Side-chain replacements in an antibody Fv designed against a sortase

The starting design was an antibody Fv of 229 residues, modelled with its CDR-H3 loop lying along a strand of the sortase from Amedibacillus dolichus.

Target sequence: MNVILHWKKGDLFYIHVLDEIYAYKVDQIDIILPDEISLYLQTEADKDWITLMTCMPYGVNTHRLLVRGERTL

Starting design: VH: QVQLVQSGAEVKKPGSSVKVSCKASGYPSIYENIHWVRQAPGQGLEWIGVIRPLHDYIAYNQKFKGRATITADKSTSTAYMELSSLRSEDTAVYYCARTHVGTNPSQSLIRVWGQGTLVTVSS VL: QIQLTQSPSSLSASVGDRVTITCSASSSDYPVYWYQQKPGKAPKAWIYKNSILASGVPSRFSGSGSGTDYTLTISSLQPEDFATYYCQQNDDYLWTFGGGTKVEIK

Predicted structure:
């Protein structure tokens, strides 16, 4: 998984909103088809999640890579 | 559009082997996990095993370990399930099913089932 | 390993009836998936993660449950709903199916 994706569970990513920076820790990675996106972007009321989405593989773009992070302190 | 096309029906004698193929069209199978499930006439669904090409991982239902062999050819996006030492109770429709690849091994989604391959084992 | 007990194994019902199928798991904390199968056809994904309907599944279907007890409910049975329904769980990519519930016309 990680070699092709360049992501692994536990990685951090940062979201900048105005002058605030929010850290997210990767807890789930999925390779999906474009018509499955809504099944994987479900929310939970007590969770602060952000999901990054990119096309894959490069140049072919048959799939979507979803990298979900949970806000960390 | 993803489609799984399985090889045709087979009639086999007891003691022989069968190899069922499952070809994906539309994109590389490396981004899919492939499960094999069978269903005897009038019976429920029975899981045989899984191959995960991206992880080079294969697992079997213990009932079939030693008789079932699951393989994949990444270059042709084709998975295979071979069942040896066939008996009459192995008469069933054999299905392949593709699921997404994800980091949660207890949460998977079947995307598509193959059309099924009837294997009849009779004298 | 996971064991799933579906009940009833079969039922007869009339069009318009409310139908409930249960699936009891031996292991908690795994989501349940439901499949519909008609005679001579491959199964179809029906309900994901206990309660999320697959694309194209009518809203008369619902799923619920947590822990070890899960249900599939049809609020008003229609002719096209006569089929066999299977529950399923995963443990480390190992699949377990329930025994199935056949819904027949009365």
């Amino acid at each position: 998984m990680n070699v092709i994706l360049h992501w692994k569970k536990g990685d951090l990513f940062y979201i900048h909103v105005l002058d605030e920076i929010y850290a997210y820790k990767v807890d789930q990675i999925d390779i999906i088809l474009p018509d499955e996106i809504s099944l994987y972007l479900q929310t939970e009321a007590d969770k602060d999640w952000i999901t990054l989405m990119t096309c894959m593989p490069y140049g072919v773009n048959t799939h979507r890579l979803l990298v979900r992070g949970e806000r960390t302190l | 559009q993803v489609q799984l096309v399985q090889s045709g029906a087979e009639v086999k004698k007891p003691g022989s082997s069968v190899k069922v193929s499952c070809k994906a069209s539309g994109y590389p199978s490396i981004y899919e996990n492939i499960h094999w499930v069978r269903q005897a006439p009038g019976q429920g669904l029975e899981w045989i095993g899984v191959i995960r090409p991206l992880h080079d991982y294969i697992a079997y239902n213990q009932k079939f370990k030693g008789r079932a062999t699951i393989t994949a050819d990444k270059s042709t996006s084709t998975a295979y399930m071979e069942l040896s030492s066939l008996r009459s109770e192995d008469t069933a429709v054999y299905y392949c099913a593709r699921t997404h690849v994800g980091t949660n091994p207890s949460q998977s989604l079947i995307r598509v089932w193959g059309q099924g391959t009837l294997v009849t084992v009779s004298s | 390993q996971i064991q799933l007990t579906q009940s009833p194994s079969s039922l007869s019902a009339s069009v318009g009836d409310r139908v409930t199928i249960t699936c009891s798991a031996s292991s908690s904390d795994y989501p349940v998936y439901w499949y519909q199968q008609k005679p001579g056809k491959a199964p179809k994904a029906w309900i994901y993660k206990n309660s999320i309907l697959a694309s194209g599944v009518p809203s008369r279907f619902s799923g619920s449950g947590s822990g070890t007890d899960y249900t599939l409910t049809i609020s008003s049975l229609q002719p096209e709903d006569f089929a066999t329904y299977y529950c399923q769980q995963n443990d480390d990519y190992l699949w377990t199916f329930g025994g199935g519930t056949k819904v027949e016309i009365k």

Residues are numbered sequentially along each chain, not by an antibody scheme, and binder residues are marked VH or VL. However plausible they seem, the structures and binding effects described here were all computed, not measured.

In CDR-H3, VH V101 and VH T103 made backbone hydrogen bonds with target I31 and I29, respectively. VH H100 hydrogen-bonded to target D30 and Y40, VH L109 rested against target E36, L39 and Y40, and VH R111 formed a salt bridge with target E36. From CDR-H1, VH Y27 and VH Y31 together covered target I31, L33, M56, P57 and H63. CDR-H2 met target M1 and I4, while VL touched target L39 and Q42. Each candidate was built on, and compared with, the best design so far, called the working design.

VH H55→F was predicted to be beneficial. In CDR-H2, the histidine had leaned on target M1, whereas phenylalanine settled against target I4, and the neighbouring VH L54 lost its contact with target M1. A nonpolar ring probably suited these hydrophobic residues better than a polar one. This candidate became the working design.

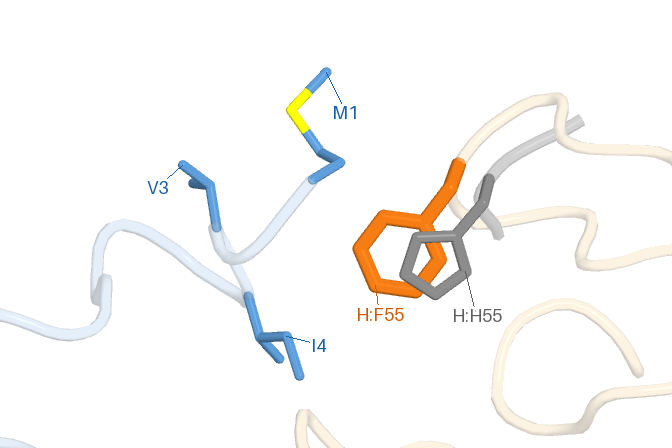
VH H55→F beside target M1, V3 and I4, with the old side chain gray, the new one orange and target residues blue. Each close-up shows one of several predicted models, with close polar atoms joined by dashes; the text follows the consensus of the predictions, so the two can differ.

The calculation strongly disfavored VH H100→I + VH V101→I. Histidine had linked target D30 and Y40, and valine had lain against target I31, but the new pair gave no reliable binding arrangement. Isoleucine cannot supply histidine's side-chain hydrogen bonds, although the blame could not be assigned to either replacement alone. Neither was kept.

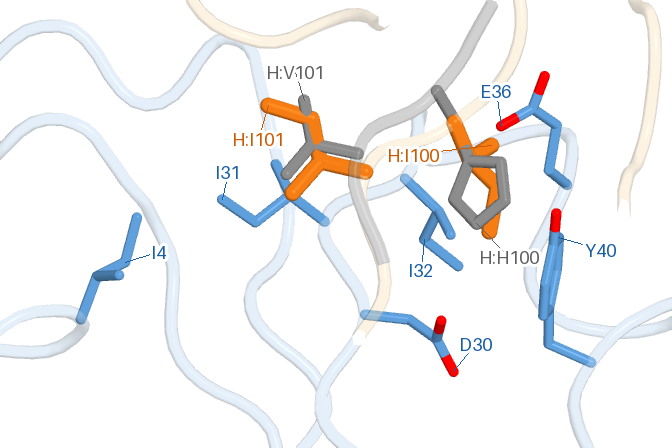
VH H100→I + VH V101→I among target D30, I31, I32 and Y40.

VH G102→W was expected to hurt badly. The glycine, in the stretch of CDR-H3 that followed the target strand, had only grazed target I29 and D30. With tryptophan the Fv could not be placed with confidence, perhaps because so large a ring kept the two backbones apart.

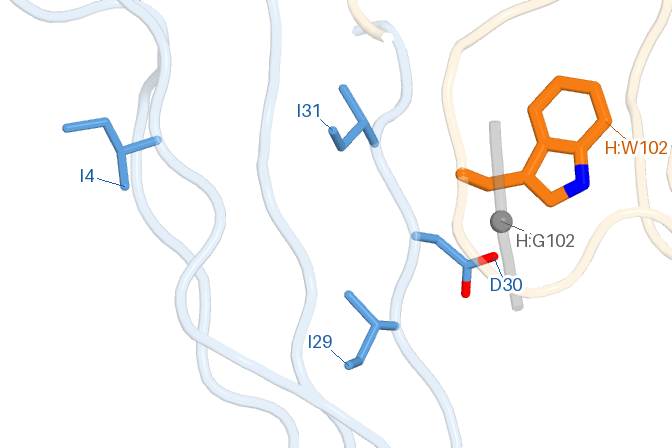
VH G102→W next to target I29, D30 and I31.

VH L109→K was predicted to be deleterious. Like leucine, lysine lay against target E36, L39 and Y40, and it added a salt bridge to that glutamate. The VH Q107 backbone also gained a hydrogen bond to target Y40, and VH L54 reached target I4. These gains did not explain the result, though the cost of stripping water from a charge on a partly hydrophobic surface may have outweighed them. Leucine stayed.

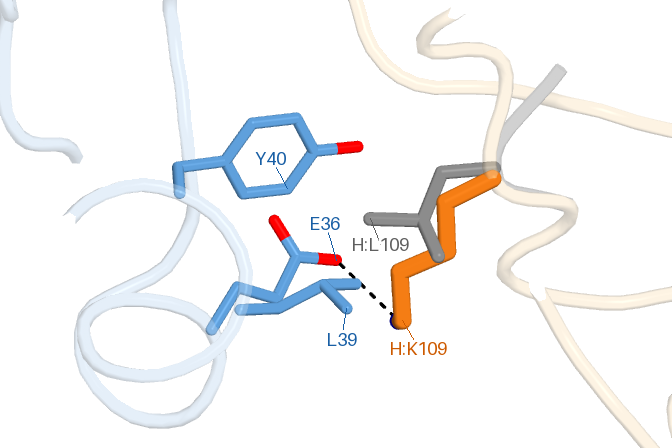
VH L109→K with target E36, L39 and Y40.

VH H100→W was heavily disfavored. No dependable model of the complex emerged, so the new contacts were unknown. The double ring of tryptophan was probably unable to fit where histidine had bonded to both target D30 and Y40.

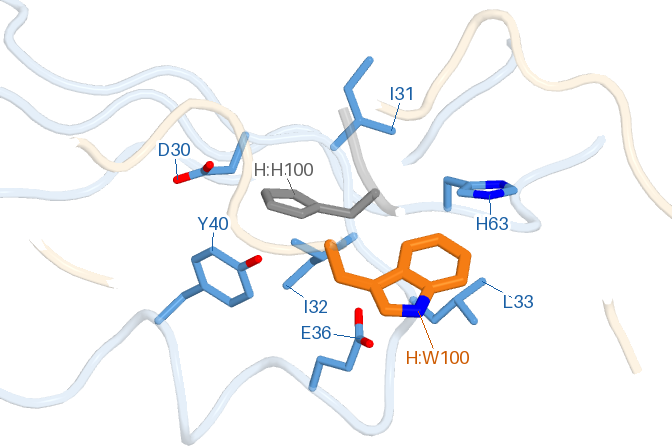
VH H100→W amid target D30, I32, E36 and Y40.

For VH H100→Y, the predicted effect was severely deleterious. This candidate also lacked a trustworthy placement. Tyrosine can form hydrogen bonds, but its hydroxyl lies much farther from the backbone than histidine's nitrogens, presumably out of position for target D30 and Y40.

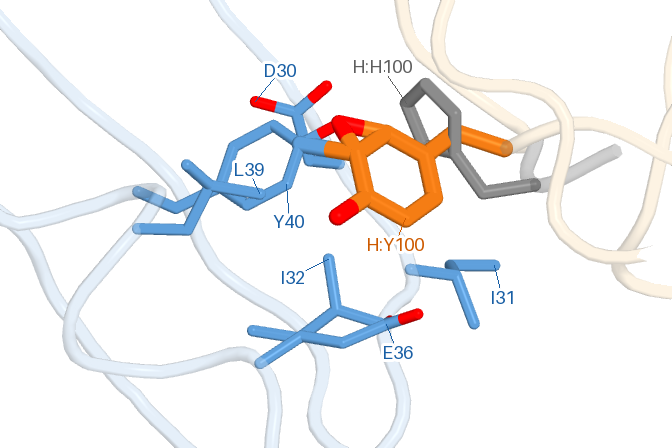
VH H100→Y near target D30, I32, L39 and Y40.

VH G102→I was expected to hurt greatly. Where glycine had sat lightly beside target I29 and D30, isoleucine left the complex uncertain. A bulky, wholly nonpolar side chain may have crowded the strand while offering the aspartate no partner. The working design still carried only VH H55→F.

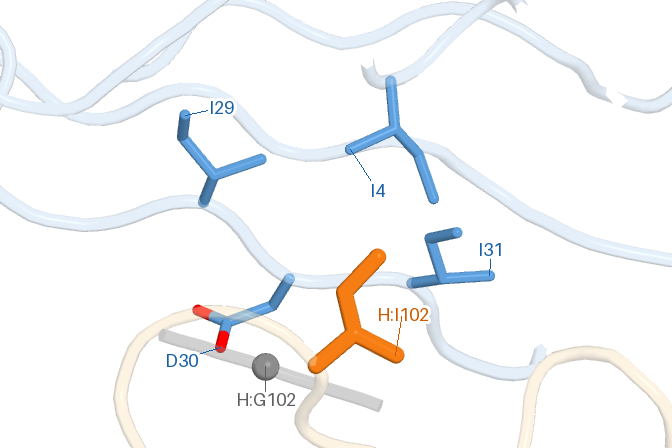
VH G102→I alongside target I4, I29, D30 and I31.

VH G102→T + VL P31→Y was favored by the calculation. Threonine made a hydrogen bond to target D30 that glycine had lacked, while VL position 31, in CDR-L1, had no lasting target contact before or after. Elsewhere, VH V2 met target L33, VH Y27 shifted from target L33 to T62, VH E32 bonded to target H63, and VH L109 lost target Y40. A small hydroxyl-bearing residue beside the aspartate was an appealing explanation, but neither replacement was tried alone. Both entered the working design.

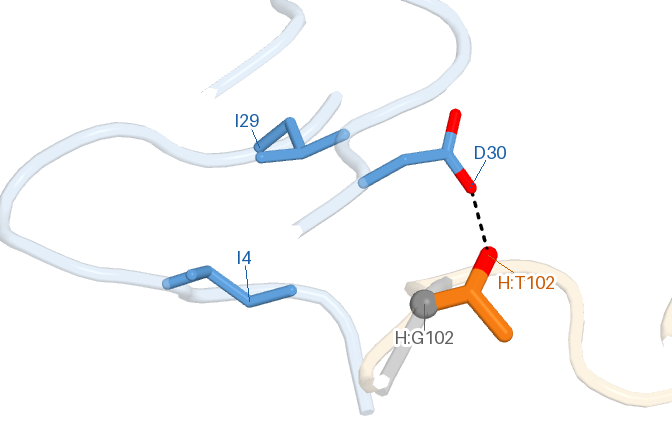
VH G102→T beside target I4, I29 and D30.

VH V101→S was predicted to be highly deleterious. Valine had nestled against target I4 and I31. Serine kept the backbone bond and contact with target I31 but lost target I4, and the recently gained contacts of VH V2, Y27 and E32 disappeared as some earlier ones returned. Backbone pairing was apparently not enough without a hydrophobic side chain between the isoleucines, and valine was retained.

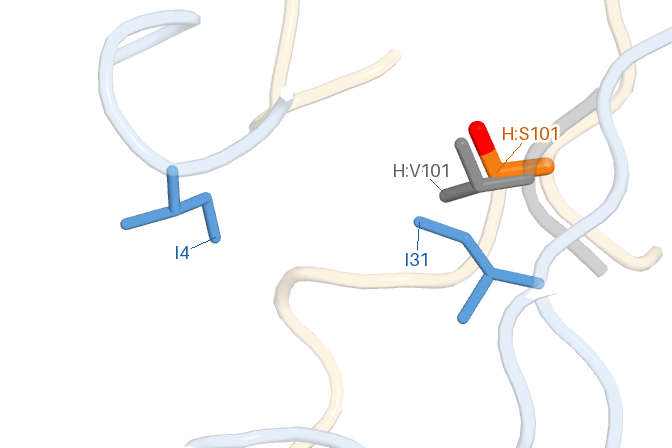
VH V101→S with target I4 and I31.

VL A54→L was expected to help. Neither alanine nor leucine at this CDR-L2 position touched the target consistently, and no other contact changed, so the interface offered no explanation. The leucine was carried forward in the working design.

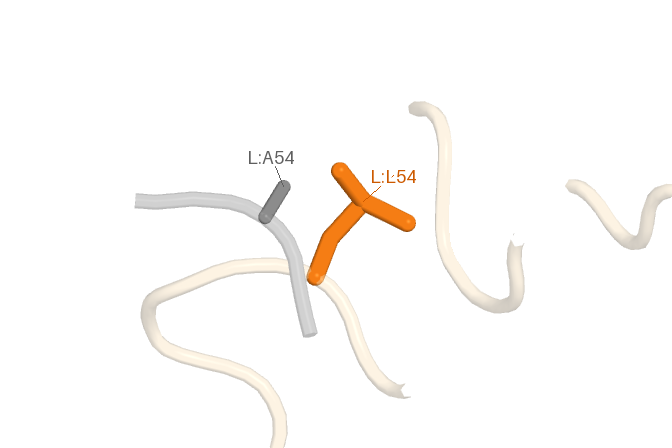
VL A54→L, with no target residue near enough to be drawn.

The calculation sharply disfavored VH T102→H. Threonine had hydrogen-bonded to target D30, and with histidine no convincing complex was found. Because histidine can also donate a hydrogen bond, size or shape seemed a likelier obstacle than polarity.

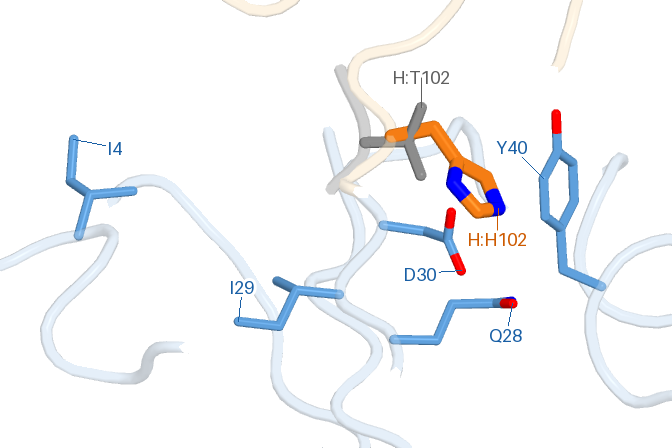
VH T102→H near target Q28, I29, D30 and Y40.

VH T103→V + VH R111→L was predicted to be strongly deleterious. Valine, close to threonine in shape, preserved the packing against target N2, I4, K9 and I29 and the backbone pairing, but had no hydroxyl to bond to the backbone of target I29. Leucine still touched target E36 but gave up arginine's salt bridges to target D35 and E36. Nearby, VH N104 traded target Q28 for the backbone of target D27. Either lost polar group could have been responsible, and both replacements were dropped.

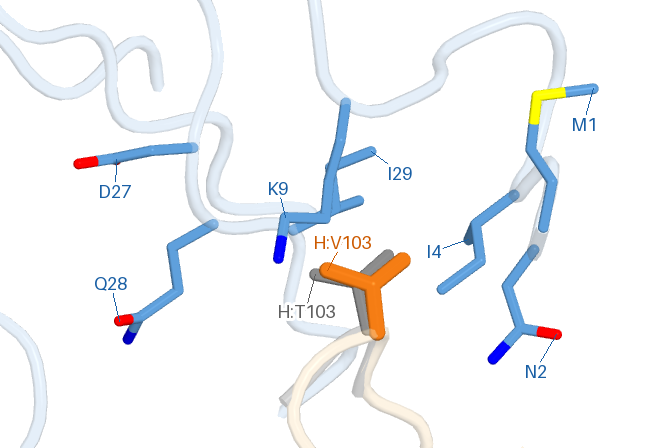
VH T103→V among target N2, I4, K9, Q28 and I29.

VH L54→R was expected to hurt. The CDR-H2 leucine had only brushed target I31, whereas arginine hydrogen-bonded to target N2 and lay against target N2 and V3. Meanwhile VH F55 lost target M1, VH V101 lost target I4, and VH T103 lost target N2. The new contacts seemed to come at the expense of more useful ones, and leucine remained.

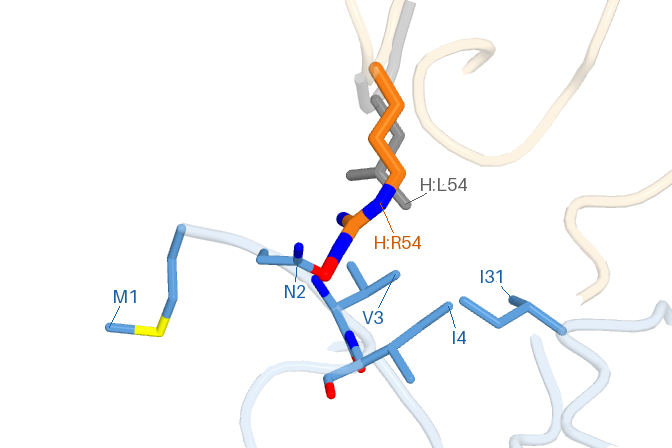
VH L54→R beside target M1, N2, V3, I4 and I31.

VH T103→Q was disfavored by a wide margin. Threonine had fitted among target N2, I4, K9 and I29 with its hydroxyl bonded to the target backbone, while glutamine gave no reliable placement. Its polar group, on a longer side chain, probably could not reproduce that short-range bond.

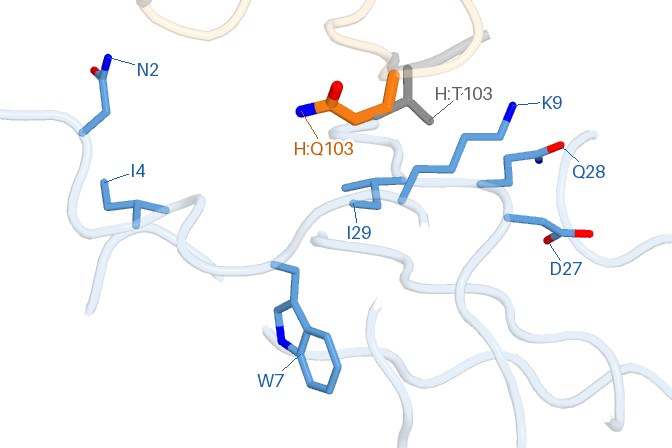
VH T103→Q amid target N2, I4, K9 and I29.

A large deleterious effect was predicted for VH T102→Y. The complex was too uncertain to show what replaced threonine's bond to target D30. Tyrosine thus joined tryptophan, isoleucine and histidine in suggesting that this position had room only for a small residue.

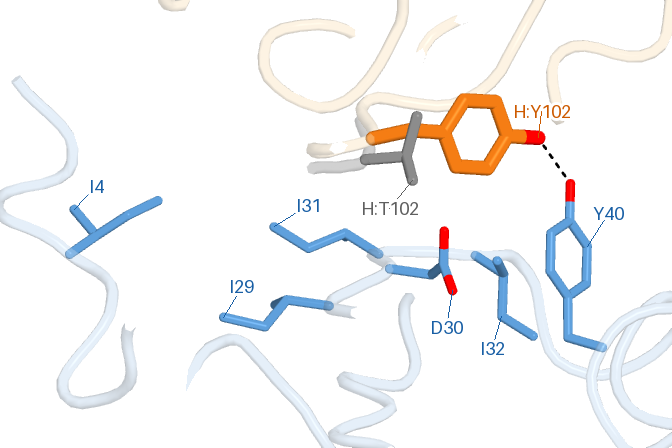
VH T102→Y next to target I29, D30, I31 and Y40.

VH T103→L + VH R111→Y was expected to hurt severely, and no credible arrangement on the target was obtained. Leucine lacked the hydroxyl that had bonded to target I29, and tyrosine lacked the charge that had paired with target D35 and E36. Their separate effects could not be told apart, and neither was adopted.

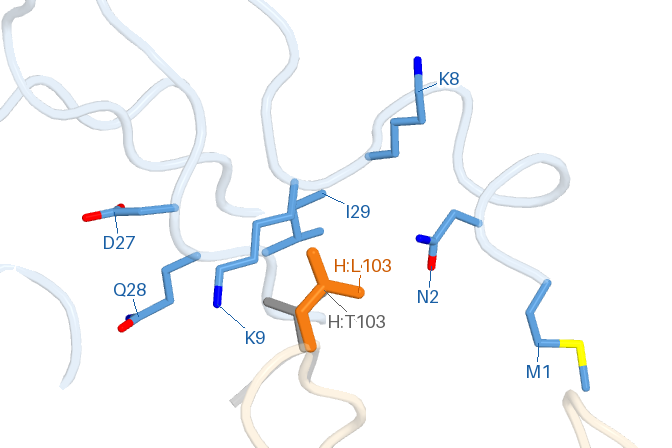
VH T103→L with target N2, K9, Q28 and I29.

VL Y48→F was predicted to be neutral. This framework tyrosine had rested on target L39, and phenylalanine did likewise while also touching target Y40. The ring therefore appeared sufficient, with little contribution from the hydroxyl. The working design kept its tyrosine.

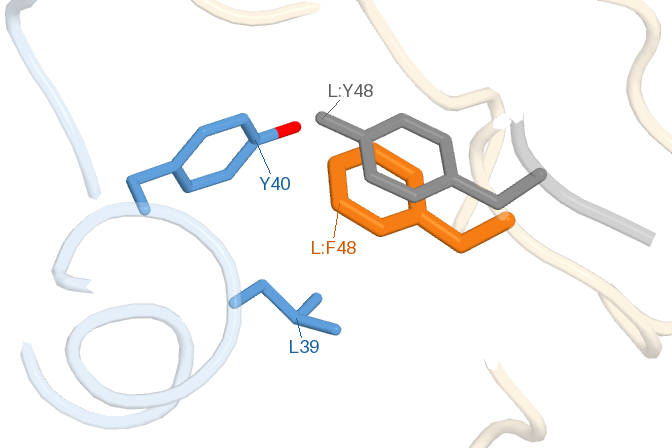
VL Y48→F beside target L39 and Y40.

VH H100→F was strongly disfavored by the calculation. Phenylalanine still lay against target D30 and I32, but lost histidine's hydrogen bonds to target D30 and Y40 and its packing with target I31 and Y40. A new contact between VH F55 and target I4 did not compensate. The same exchange had been favored at VH position 55, which suggested that the surroundings decided its value: hydrophobic neighbours there, hydrogen-bonding partners here.

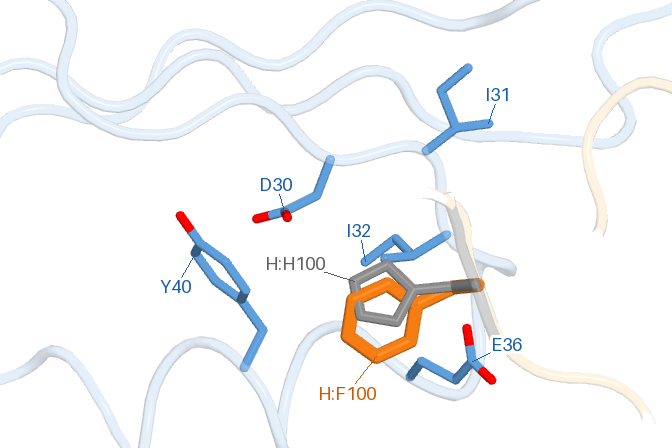
VH H100→F among target D30, I31, I32 and Y40.

The best design overall carried VH H55→F + VH G102→T + VL P31→Y + VL A54→L. The calculation favored it greatly over the start, and its interface was modelled with confidence.

Final design: VH: QVQLVQSGAEVKKPGSSVKVSCKASGYPSIYENIHWVRQAPGQGLEWIGVIRPLFDYIAYNQKFKGRATITADKSTSTAYMELSSLRSEDTAVYYCARTHVTTNPSQSLIRVWGQGTLVTVSS VL: QIQLTQSPSSLSASVGDRVTITCSASSSDYYVYWYQQKPGKAPKAWIYKNSILLSGVPSRFSGSGSGTDYTLTISSLQPEDFATYYCQQNDDYLWTFGGGTKVEIK

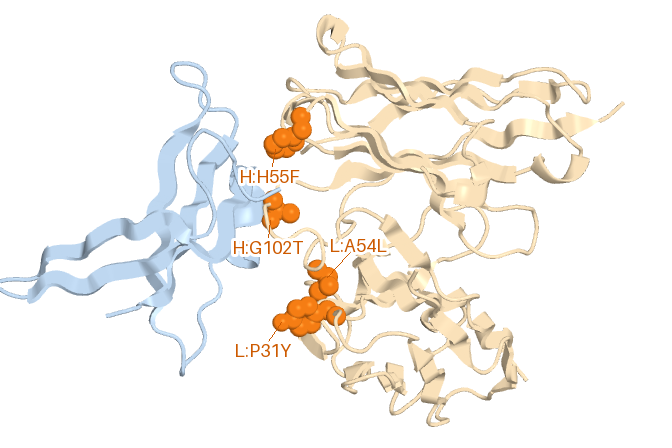
The whole final complex, with the target pale blue, the binder pale orange and side chains that differ from the start as orange spheres.

Taken together, the predictions favored a binder whose CDR-H3 paired with the target strand from I29 to I31 using closely fitted side chains. They preferred histidine at VH 100 for target D30 and Y40, hydrophobic valine at VH 101 for target I4 and I31, a small residue such as threonine at VH 102 beside target D30, and threonine at VH 103 for the backbone of target I29. Arginine at VH 111 matched the acidic target D35 and E36, although it was never replaced alone.

Around that core, the predictions favored nonpolar residues, with phenylalanine at VH 55 and leucine at VH 54 and VH 109, and accepted either tyrosine or phenylalanine at VL 48. Leucine at VL 54 was favored for no visible reason, while the CDR-H1 tyrosines stayed in the interface untested. The changes to avoid were bulky residues at VH 102, other aromatic rings at VH 100, serine at VH 101, longer side chains at VH 103, and positive charges at VH 54 or VH 109, even when these brought a new hydrogen bond or salt bridge.